Nanobody substitutions against a Rhizobium Mu transposase C-terminal domain-containing protein

Target sequence: MTHTNRKERIKRKVHRNGITLFGISYKSEALQQFLEGQDIDGYILLPLPDLRKIQIELAGGATFEFTAESLRDCAEAISQEDWIAAHAELKASRK

Starting nanobody, numbered sequentially like the target: QVQLVETGGGLVQAGGSLRLSCAASGRPISRLNMAWFRQAPGTEREFVALISKKGATAYADSVKGRFVISRDNDKNMAYLQMNSLKSEDTAIYYCGAADFVKFDGGSLEESIDYWGQGTQVTVSS

Computed backbone of the complex, before any changes:
């Protein structure tokens, strides 16, 4: 009957102090109120329409919002596609 | 040692709102993490919302943006504000309390030390 309807999700070890995705550091102050330093499995929920904040679902179904510290002052949403394209272009231009 | 009693359930039209209350006795909820779970007929009980001792919140993806968990430590109450209700939200809603919460494996539900008896929410189309 019920199954995960998400065809894509990214498994990561989630630390109390956050995770890294696409070179971006993400933290959840909410999760820190529950964890005491253990690492746990989490699933980053796709798609990623705004890399300033991502949703991570833990076992048991709790979803936490993680925010990008480096992007906290960005006024505009940054999609996964835009980020990947910008990084690819930057890599090419550095040659 | 802790008793939890849910109220506020009932019949509501899709798109409507309800506020569930969870009255706690025996211990101050200021020392407890509080949660809501729900169970529809023929399904396993599923996580809905969680609020830490200090007020941080987490939600199941299916209710995020529509439901708001809160607590009032002075009244020893936890609440679940349910907005934009859908027929899929029909279930018995249970209040839970835990001294410590774990997320590894299926541990979140197993972390709950105290359970209420539940209140029925029925969302009509």
């Amino acid at each position: 009957m019920t199954h995960t309807n998400r065809k894509e999700r990214i498994k990561r070890k989630v630390h109390r102090n956050g995770i890294t995705l696409f070179g971006i550091s993400y933290k959840s102050e909410a999760l820190q109120q529950f964890l005491e330093g253990q690492d746990i499995d989490g699933y980053i929920l796709l798609p990623l329409p705004d890399l300033r904040k991502i949703q991570i679902e833990l076992a048991g179904g709790a979803t936490f919002e993680f925010t990008a510290e480096s992007l906290r002052d960005c006024a505009e949403a940054i999609s996964q596609e835009d980020w990947i394209a910008a990084h690819a272009e930057l890599k090419a231009s550095r040659k | 040692q802790v008793q939890l009693v849910e109220t506020g359930g009932g019949l509501v039209q899709a798109g409507g709102s309800l506020r569930l209350s969870c009255a706690a006795s025996g211990r101050p909820i200021s020392r407890l993490n509080m949660a809501w779970f729900r169970q529809a007929p023929g399904t396993e009980r599923e996580f809905v919302a969680l609020i830490s001792k200090k007020g941080a919140t987490a939600y199941a993806d299916s209710v995020k943006g529509r439901f708001v968990i809160s607590r009032d430590n002075d009244k020893n109450m936890a609440y679940l504000q349910m907005n934009s209700l859908k027929s899929e939200d029909t279930a018995i809603y249970y209040c839970g309390a835990a001294d410590f919460v774990k997320f590894d494996g299926g541990s979140l539900e197993e972390s709950i030390d105290y359970w209420g008896q539940g209140t029925q929410v029925t969302v009509s189309s």

All structures and binding outcomes here are computed predictions, not assay results.

Problem: How does p.Ala58Phe + p.Tyr59Asp + p.Phe103Ile alter the nanobody's recognition of the target?

Solution: Predicted recognition worsens sharply, and no reliable pose emerges. Originally, CDR2 Ala58 rests on target Phe64, Tyr59 makes a backbone hydrogen bond with target Thr63, and CDR3 Phe103 lies against target Phe34, Ile40, Leu58, Ala62 and Phe64. Isoleucine may underfill that hydrophobic patch, though all three changes are suspects.

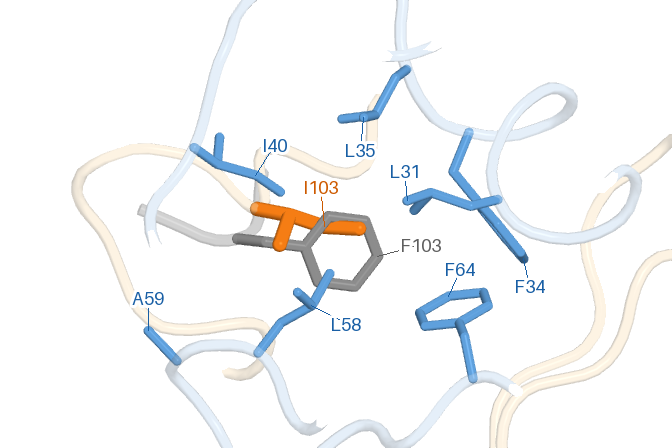
p.Phe103Ile overlaid on the earlier pose near target Phe34, Ile40 and Leu58, with the old side chain gray, the new orange and the target blue. Throughout, dashed lines are the polar contacts of just the one model drawn; only those that persist from model to model count as bonds in the text.

Problem: Does p.Asn33Ile + p.Ser52His + p.Ala56Val strengthen, weaken or preserve binding?

Solution: It greatly weakens it, by this estimate, leaving the placement uncertain. In the incumbent, Asn33 grazes target Phe34, Ser52 hydrogen-bonds to target Gln33 and touches Phe34, and Ala56 nestles against target Ala30 and Gln33. Larger CDR2 residues may crowd this helix.

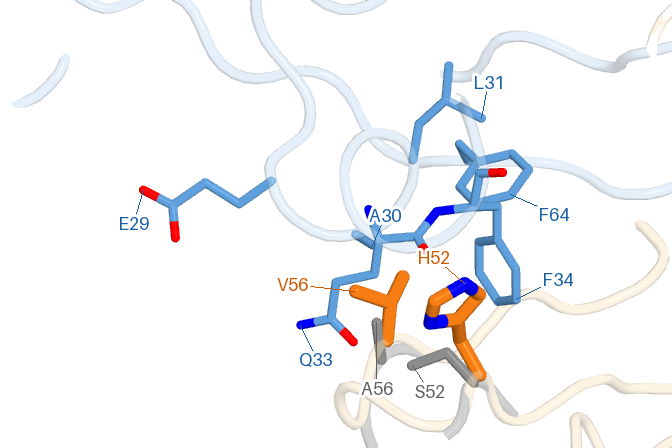
p.Ser52His + p.Ala56Val overlaid on the earlier pose near target Ala30, Gln33 and Phe34.

Problem: Where does p.Lys54Ser + p.Tyr59Thr + p.Phe103Tyr stand relative to the incumbent?

Solution: Far behind in predicted binding, without a dependable pose. Binder Lys54 only brushes target Gln33, and threonine could in principle keep Tyr59's backbone bond. Tyrosine at 103 would bring a hydroxyl into nonpolar surroundings, one possible cost.

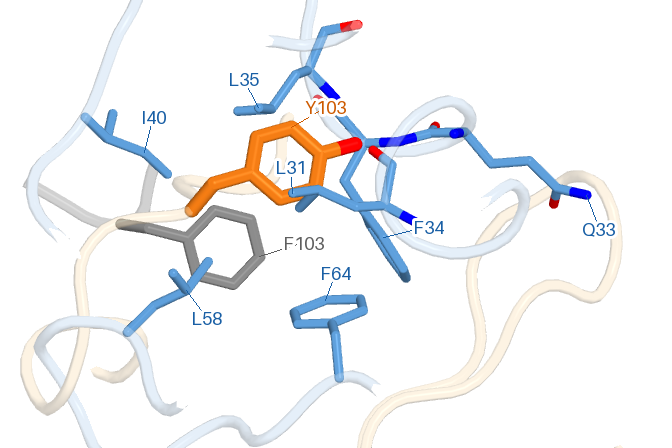
p.Phe103Tyr overlaid on the earlier pose near target Phe34, Ile40 and Leu58.

Problem: Would p.Ser52Ala + p.Leu108Pro outcompete the incumbent?

Solution: No, it is predicted to lose badly, with no convincing docking. Alanine lacks the hydroxyl that binder Ser52 offers target Gln33. Proline replaces a leucine resting on target Gly60 and may distort CDR3.

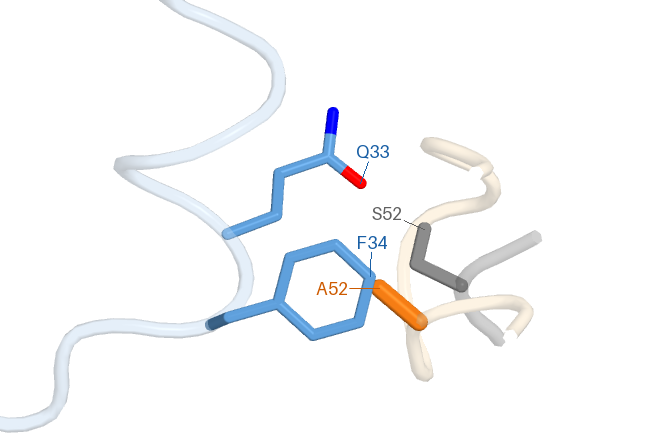
p.Ser52Ala beside target Gln33 and Phe34.

Problem: If p.Asn33Ile + p.Phe100Lys is introduced, does binding go down?

Solution: No, predicted binding goes up, and this variant becomes the incumbent. CDR1 Ile33 packs against target Phe34, which asparagine only grazed. CDR3 Lys100 reaches target Glu36, whereas phenylalanine had no stable partner, and binder Ser52 adds packing against target Gln33. Nonpolar contact with the ring and positive charge near the acid could both help.

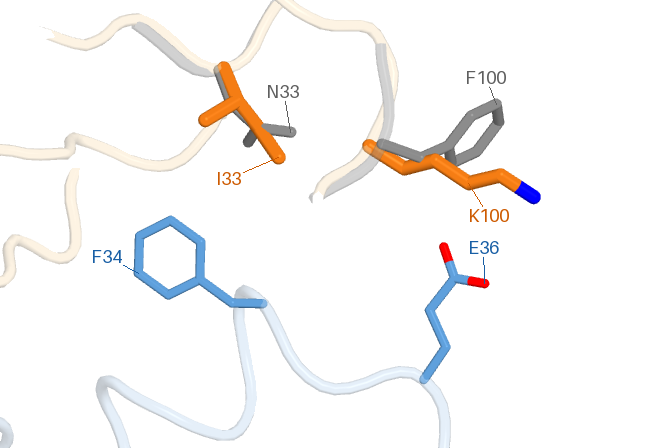
p.Asn33Ile + p.Phe100Lys beside target Phe34 and Glu36.

Problem: How does p.Lys100Arg + p.Leu108Phe alter recognition?

Solution: Modelled recognition worsens greatly. Arg100 forms a salt bridge with target Glu36, and binder Val101 gains a backbone hydrogen bond to target Gln38, but Phe108 loses leucine's contact with target Gly60. The ring may fit that loop poorly; new polar bonds do not guarantee a better design.

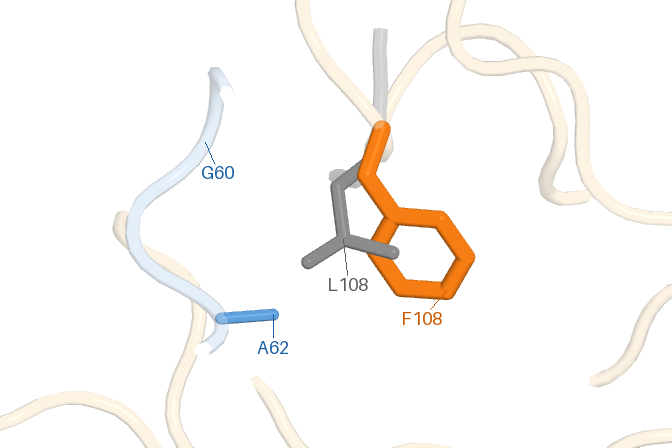
p.Leu108Phe beside target Gly60 and Ala62.

Problem: Does p.Ala56Gly + p.Gly105Lys + p.Gly106Pro strengthen, weaken or preserve binding?

Solution: It weakens it substantially, by this estimate. Gly56 keeps the backbone bond to target Gln33 but loses alanine's packing. Lys105, like glycine, skims target Ala59, Pro106 newly brushes target Ala59 and Gly60, and binder Phe103 gains target Leu31. These small shifts hardly explain the drop; replacing two flexible glycines may strain CDR3.

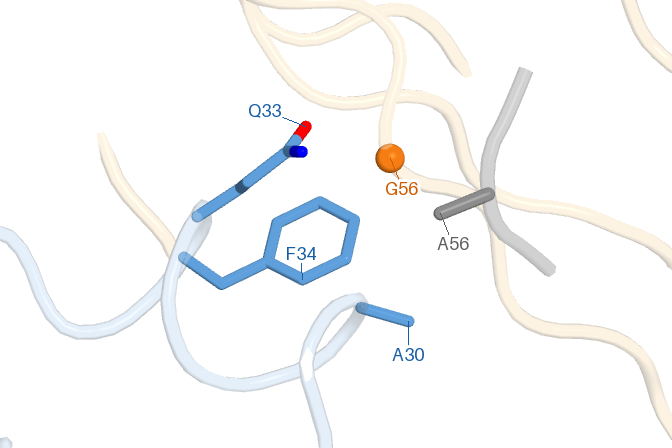
p.Ala56Gly beside target Ala30, Gln33 and Phe34.

Problem: Where does p.Ala58Asp + p.Gly105Leu stand relative to the incumbent?

Solution: Far behind, the prediction says, with its pose unresolved. Aspartate would put a charge where binder Ala58 meets target Phe64, probably an unfavorable exchange. Leucine also adds bulk where Gly105 skims target Ala59.

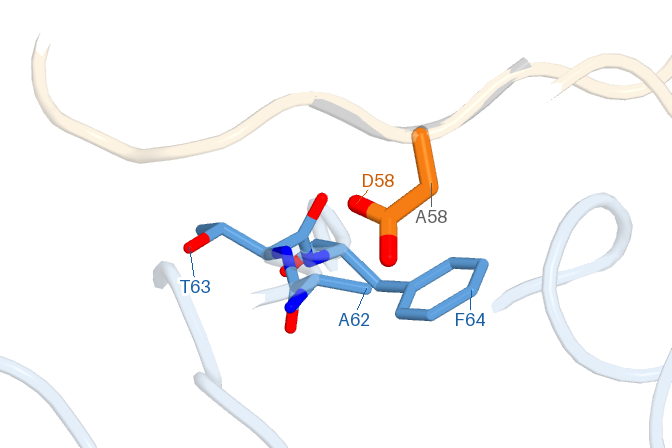
p.Ala58Asp overlaid on the earlier pose near target Ala62, Thr63 and Phe64.

Problem: Would p.Lys54Arg + p.Lys100Met + p.Val101Thr outcompete the incumbent?

Solution: No, it is expected to lose heavily, and it finds no trustworthy pose. Arginine keeps the charge at 54, but methionine removes the one beside target Glu36, and threonine makes binder Val101's contact with target Phe34 more polar. Either could matter.

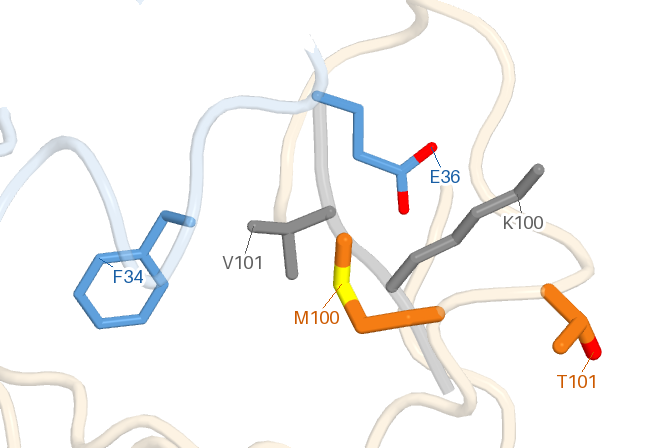
p.Lys100Met + p.Val101Thr overlaid on the earlier pose near target Phe34 and Glu36.

Problem: If p.Ile33Gln + p.Lys54Gln is introduced, does binding go down?

Solution: No, predicted binding holds about steady, and the incumbent stays. The binder's Gln33 still packs on target Phe34, and Gln54 grazes target Gln33 as lysine did. Binder Lys100 gains a salt bridge with target Glu36, while Ser52 loses packing on target Gln33. Position 33 apparently need not be strictly hydrophobic.

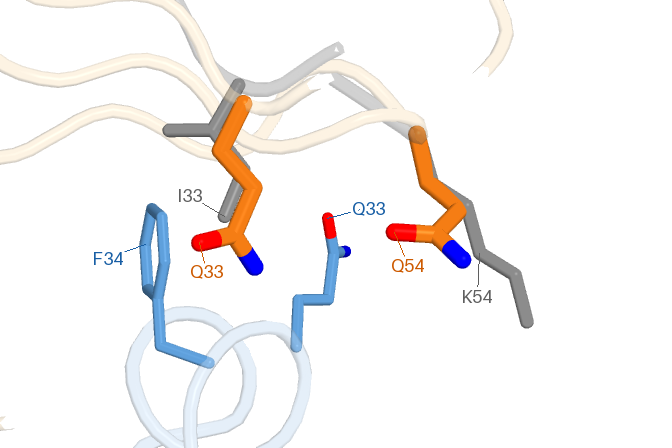
p.Ile33Gln + p.Lys54Gln beside target Gln33 and Phe34.

Problem: How does p.Ser52Pro + p.Lys100Asn + p.Phe103Pro alter recognition?

Solution: Predicted recognition worsens drastically, and the placement becomes unreliable. The binder gives up the hydroxyl facing target Gln33, the charge near target Glu36 and the ring on the hydrophobic patch. Two prolines may also reshape its loops.

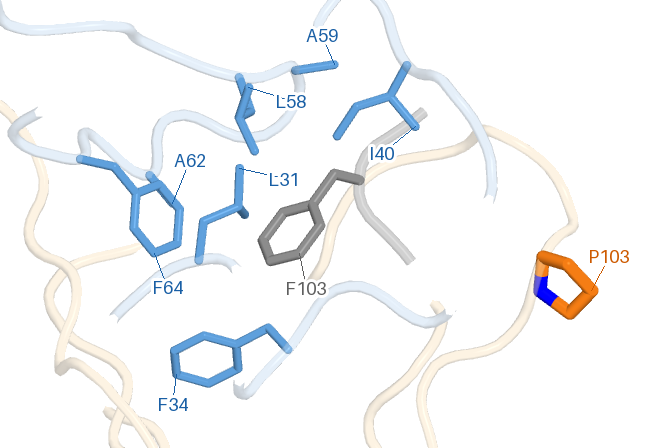
p.Phe103Pro overlaid on the earlier pose near target Phe34, Ile40 and Leu58.

Problem: Does p.Ala56Tyr + p.Phe103Ala + p.Leu108His strengthen, weaken or preserve binding?

Solution: It weakens it severely, by this estimate, with no credible pose. Tyrosine may crowd target Ala30 and Gln33, alanine cannot span the patch Phe103 covers, and histidine puts a polar ring where leucine meets target Gly60.

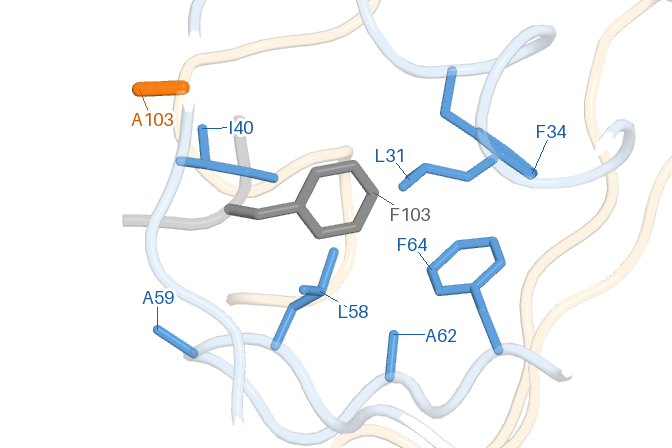
p.Phe103Ala overlaid on the earlier pose near target Phe34, Leu58 and Phe64.

Problem: Where does p.Gly55Leu + p.Ala56Tyr + p.Phe103Trp stand relative to the incumbent?

Solution: Far behind in the modelling, which cannot place it confidently. Binder Gly55 and Ala56 lie beside target Gln33, where there may be little room. Tryptophan stays aromatic but could be too large for Phe103's site.

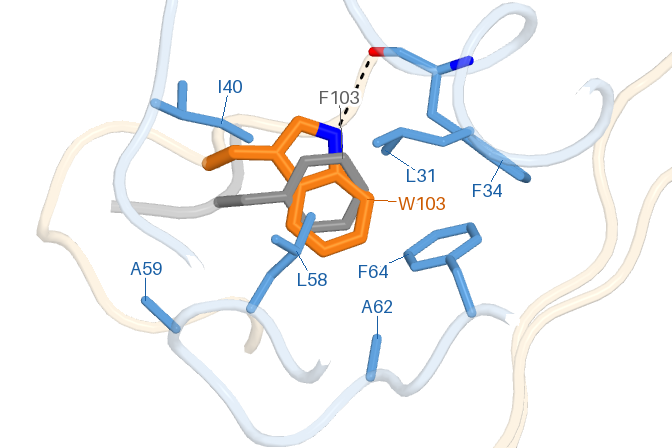
p.Phe103Trp among target Phe34, Ile40, Leu58 and Phe64.

Problem: Would p.Ala56Gly + p.Thr57Ala + p.Ala58Gly outcompete the incumbent?

Solution: Yes, the prediction suggests it would, and it becomes the incumbent. Gly56 sheds alanine's packing but retains the backbone bond to target Gln33. Ala57 brushes target Ala30, as threonine did, and now Phe64 too. Gly58 only skims target Thr63 and Phe64, while binder Lys54 now packs on target Gln33. A slimmer CDR2 may settle more comfortably, though no single substitution can take the credit.

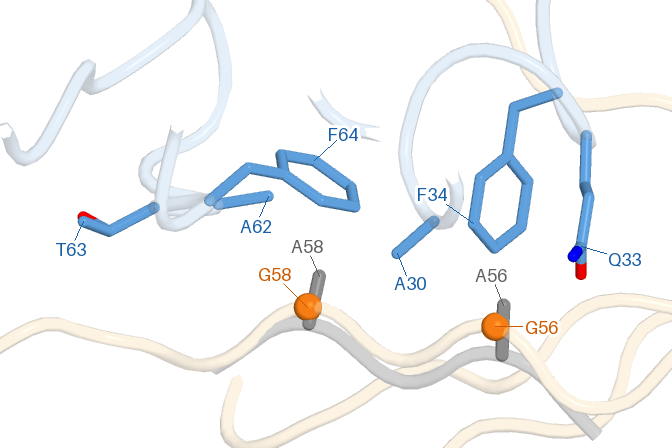
p.Ala56Gly + p.Ala58Gly beside target Ala30, Gln33, Thr63 and Phe64.

Problem: If p.Asp99Lys + p.Lys102Asn + p.Gly105Lys is introduced, does binding go down?

Solution: No, computed binding stays about level, and the incumbent remains. Binder positions 99 and 102 lack stable target contacts before and after. Lys105 packs on target Ala59, and Phe103 gains a backbone bond with target Gly60 and contact with Ala62, but Leu108 leaves Gly60. With Gly56 and Lys105 both tolerated here, Pro106 looks the likeliest culprit in the seventh round.

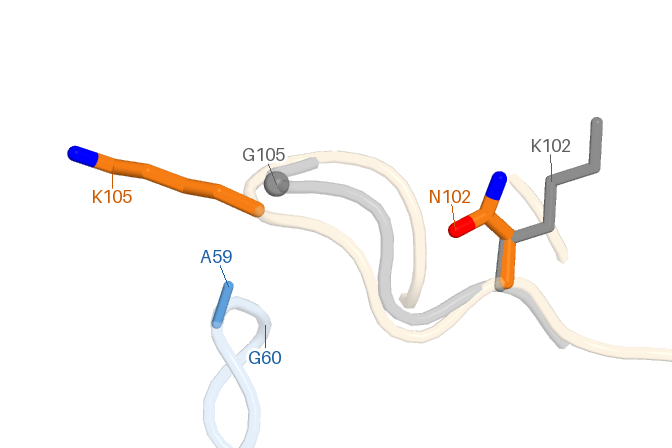
p.Gly105Lys + p.Lys102Asn near target Ala59 and Gly60.

Problem: How does p.Gly56Arg + p.Lys100Leu alter recognition?

Solution: Predicted recognition worsens markedly, with no secure pose. Arginine adds bulk where binder Gly56 bonds to target Gln33, and leucine removes the charge near target Glu36. Lys100 only grazes that residue in the incumbent, so crowding at 56 seems the stronger explanation.

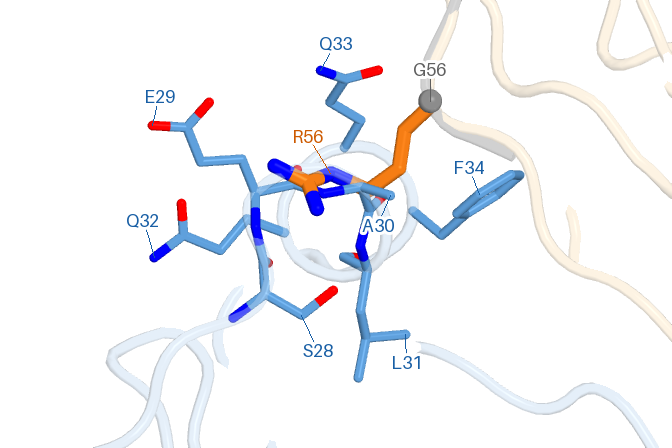
p.Gly56Arg overlaid on the earlier pose near target Ala30, Gln33 and Phe34.

The best design carries p.Asn33Ile + p.Ala56Gly + p.Thr57Ala + p.Ala58Gly + p.Phe100Lys. Its predicted binding is far better than the starting nanobody's, and its modelled interface is moderately confident.

Final sequence: QVQLVETGGGLVQAGGSLRLSCAASGRPISRLIMAWFRQAPGTEREFVALISKKGGAGYADSVKGRFVISRDNDKNMAYLQMNSLKSEDTAIYYCGAADKVKFDGGSLEESIDYWGQGTQVTVSS

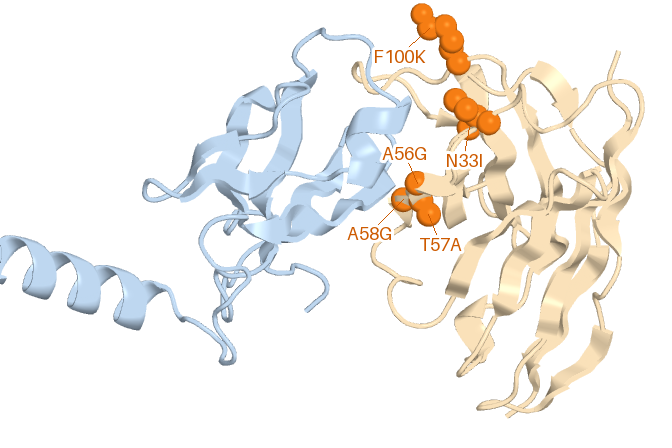
The final complex, with the target pale blue, the binder pale orange and side chains that differ from the start as orange spheres.

The predictions favor keeping binder Phe103 against target Leu31, Phe34, Leu35, Ile40, Leu58 and Phe64, with binder Ile33, Leu50 and Val101 also packing on Phe34. They favor Ser52 hydrogen-bonding to target Gln33, very small residues at binder positions 56 to 58, Leu108 at target Gly60, and, more tentatively, Lys100 near target Glu36. Binder Tyr59 bonds through its backbone to target Thr63, while framework Phe47 packs on target Gly61 and Ala62 and framework Lys64 hydrogen-bonds to target Gln55.

The predictions disfavor bulk or charge at binder positions 56 and 58, new prolines in the binding loops, and replacing Ser52, Phe103 or Leu108. Since every round combines substitutions, these preferences are inferred from patterns across variants.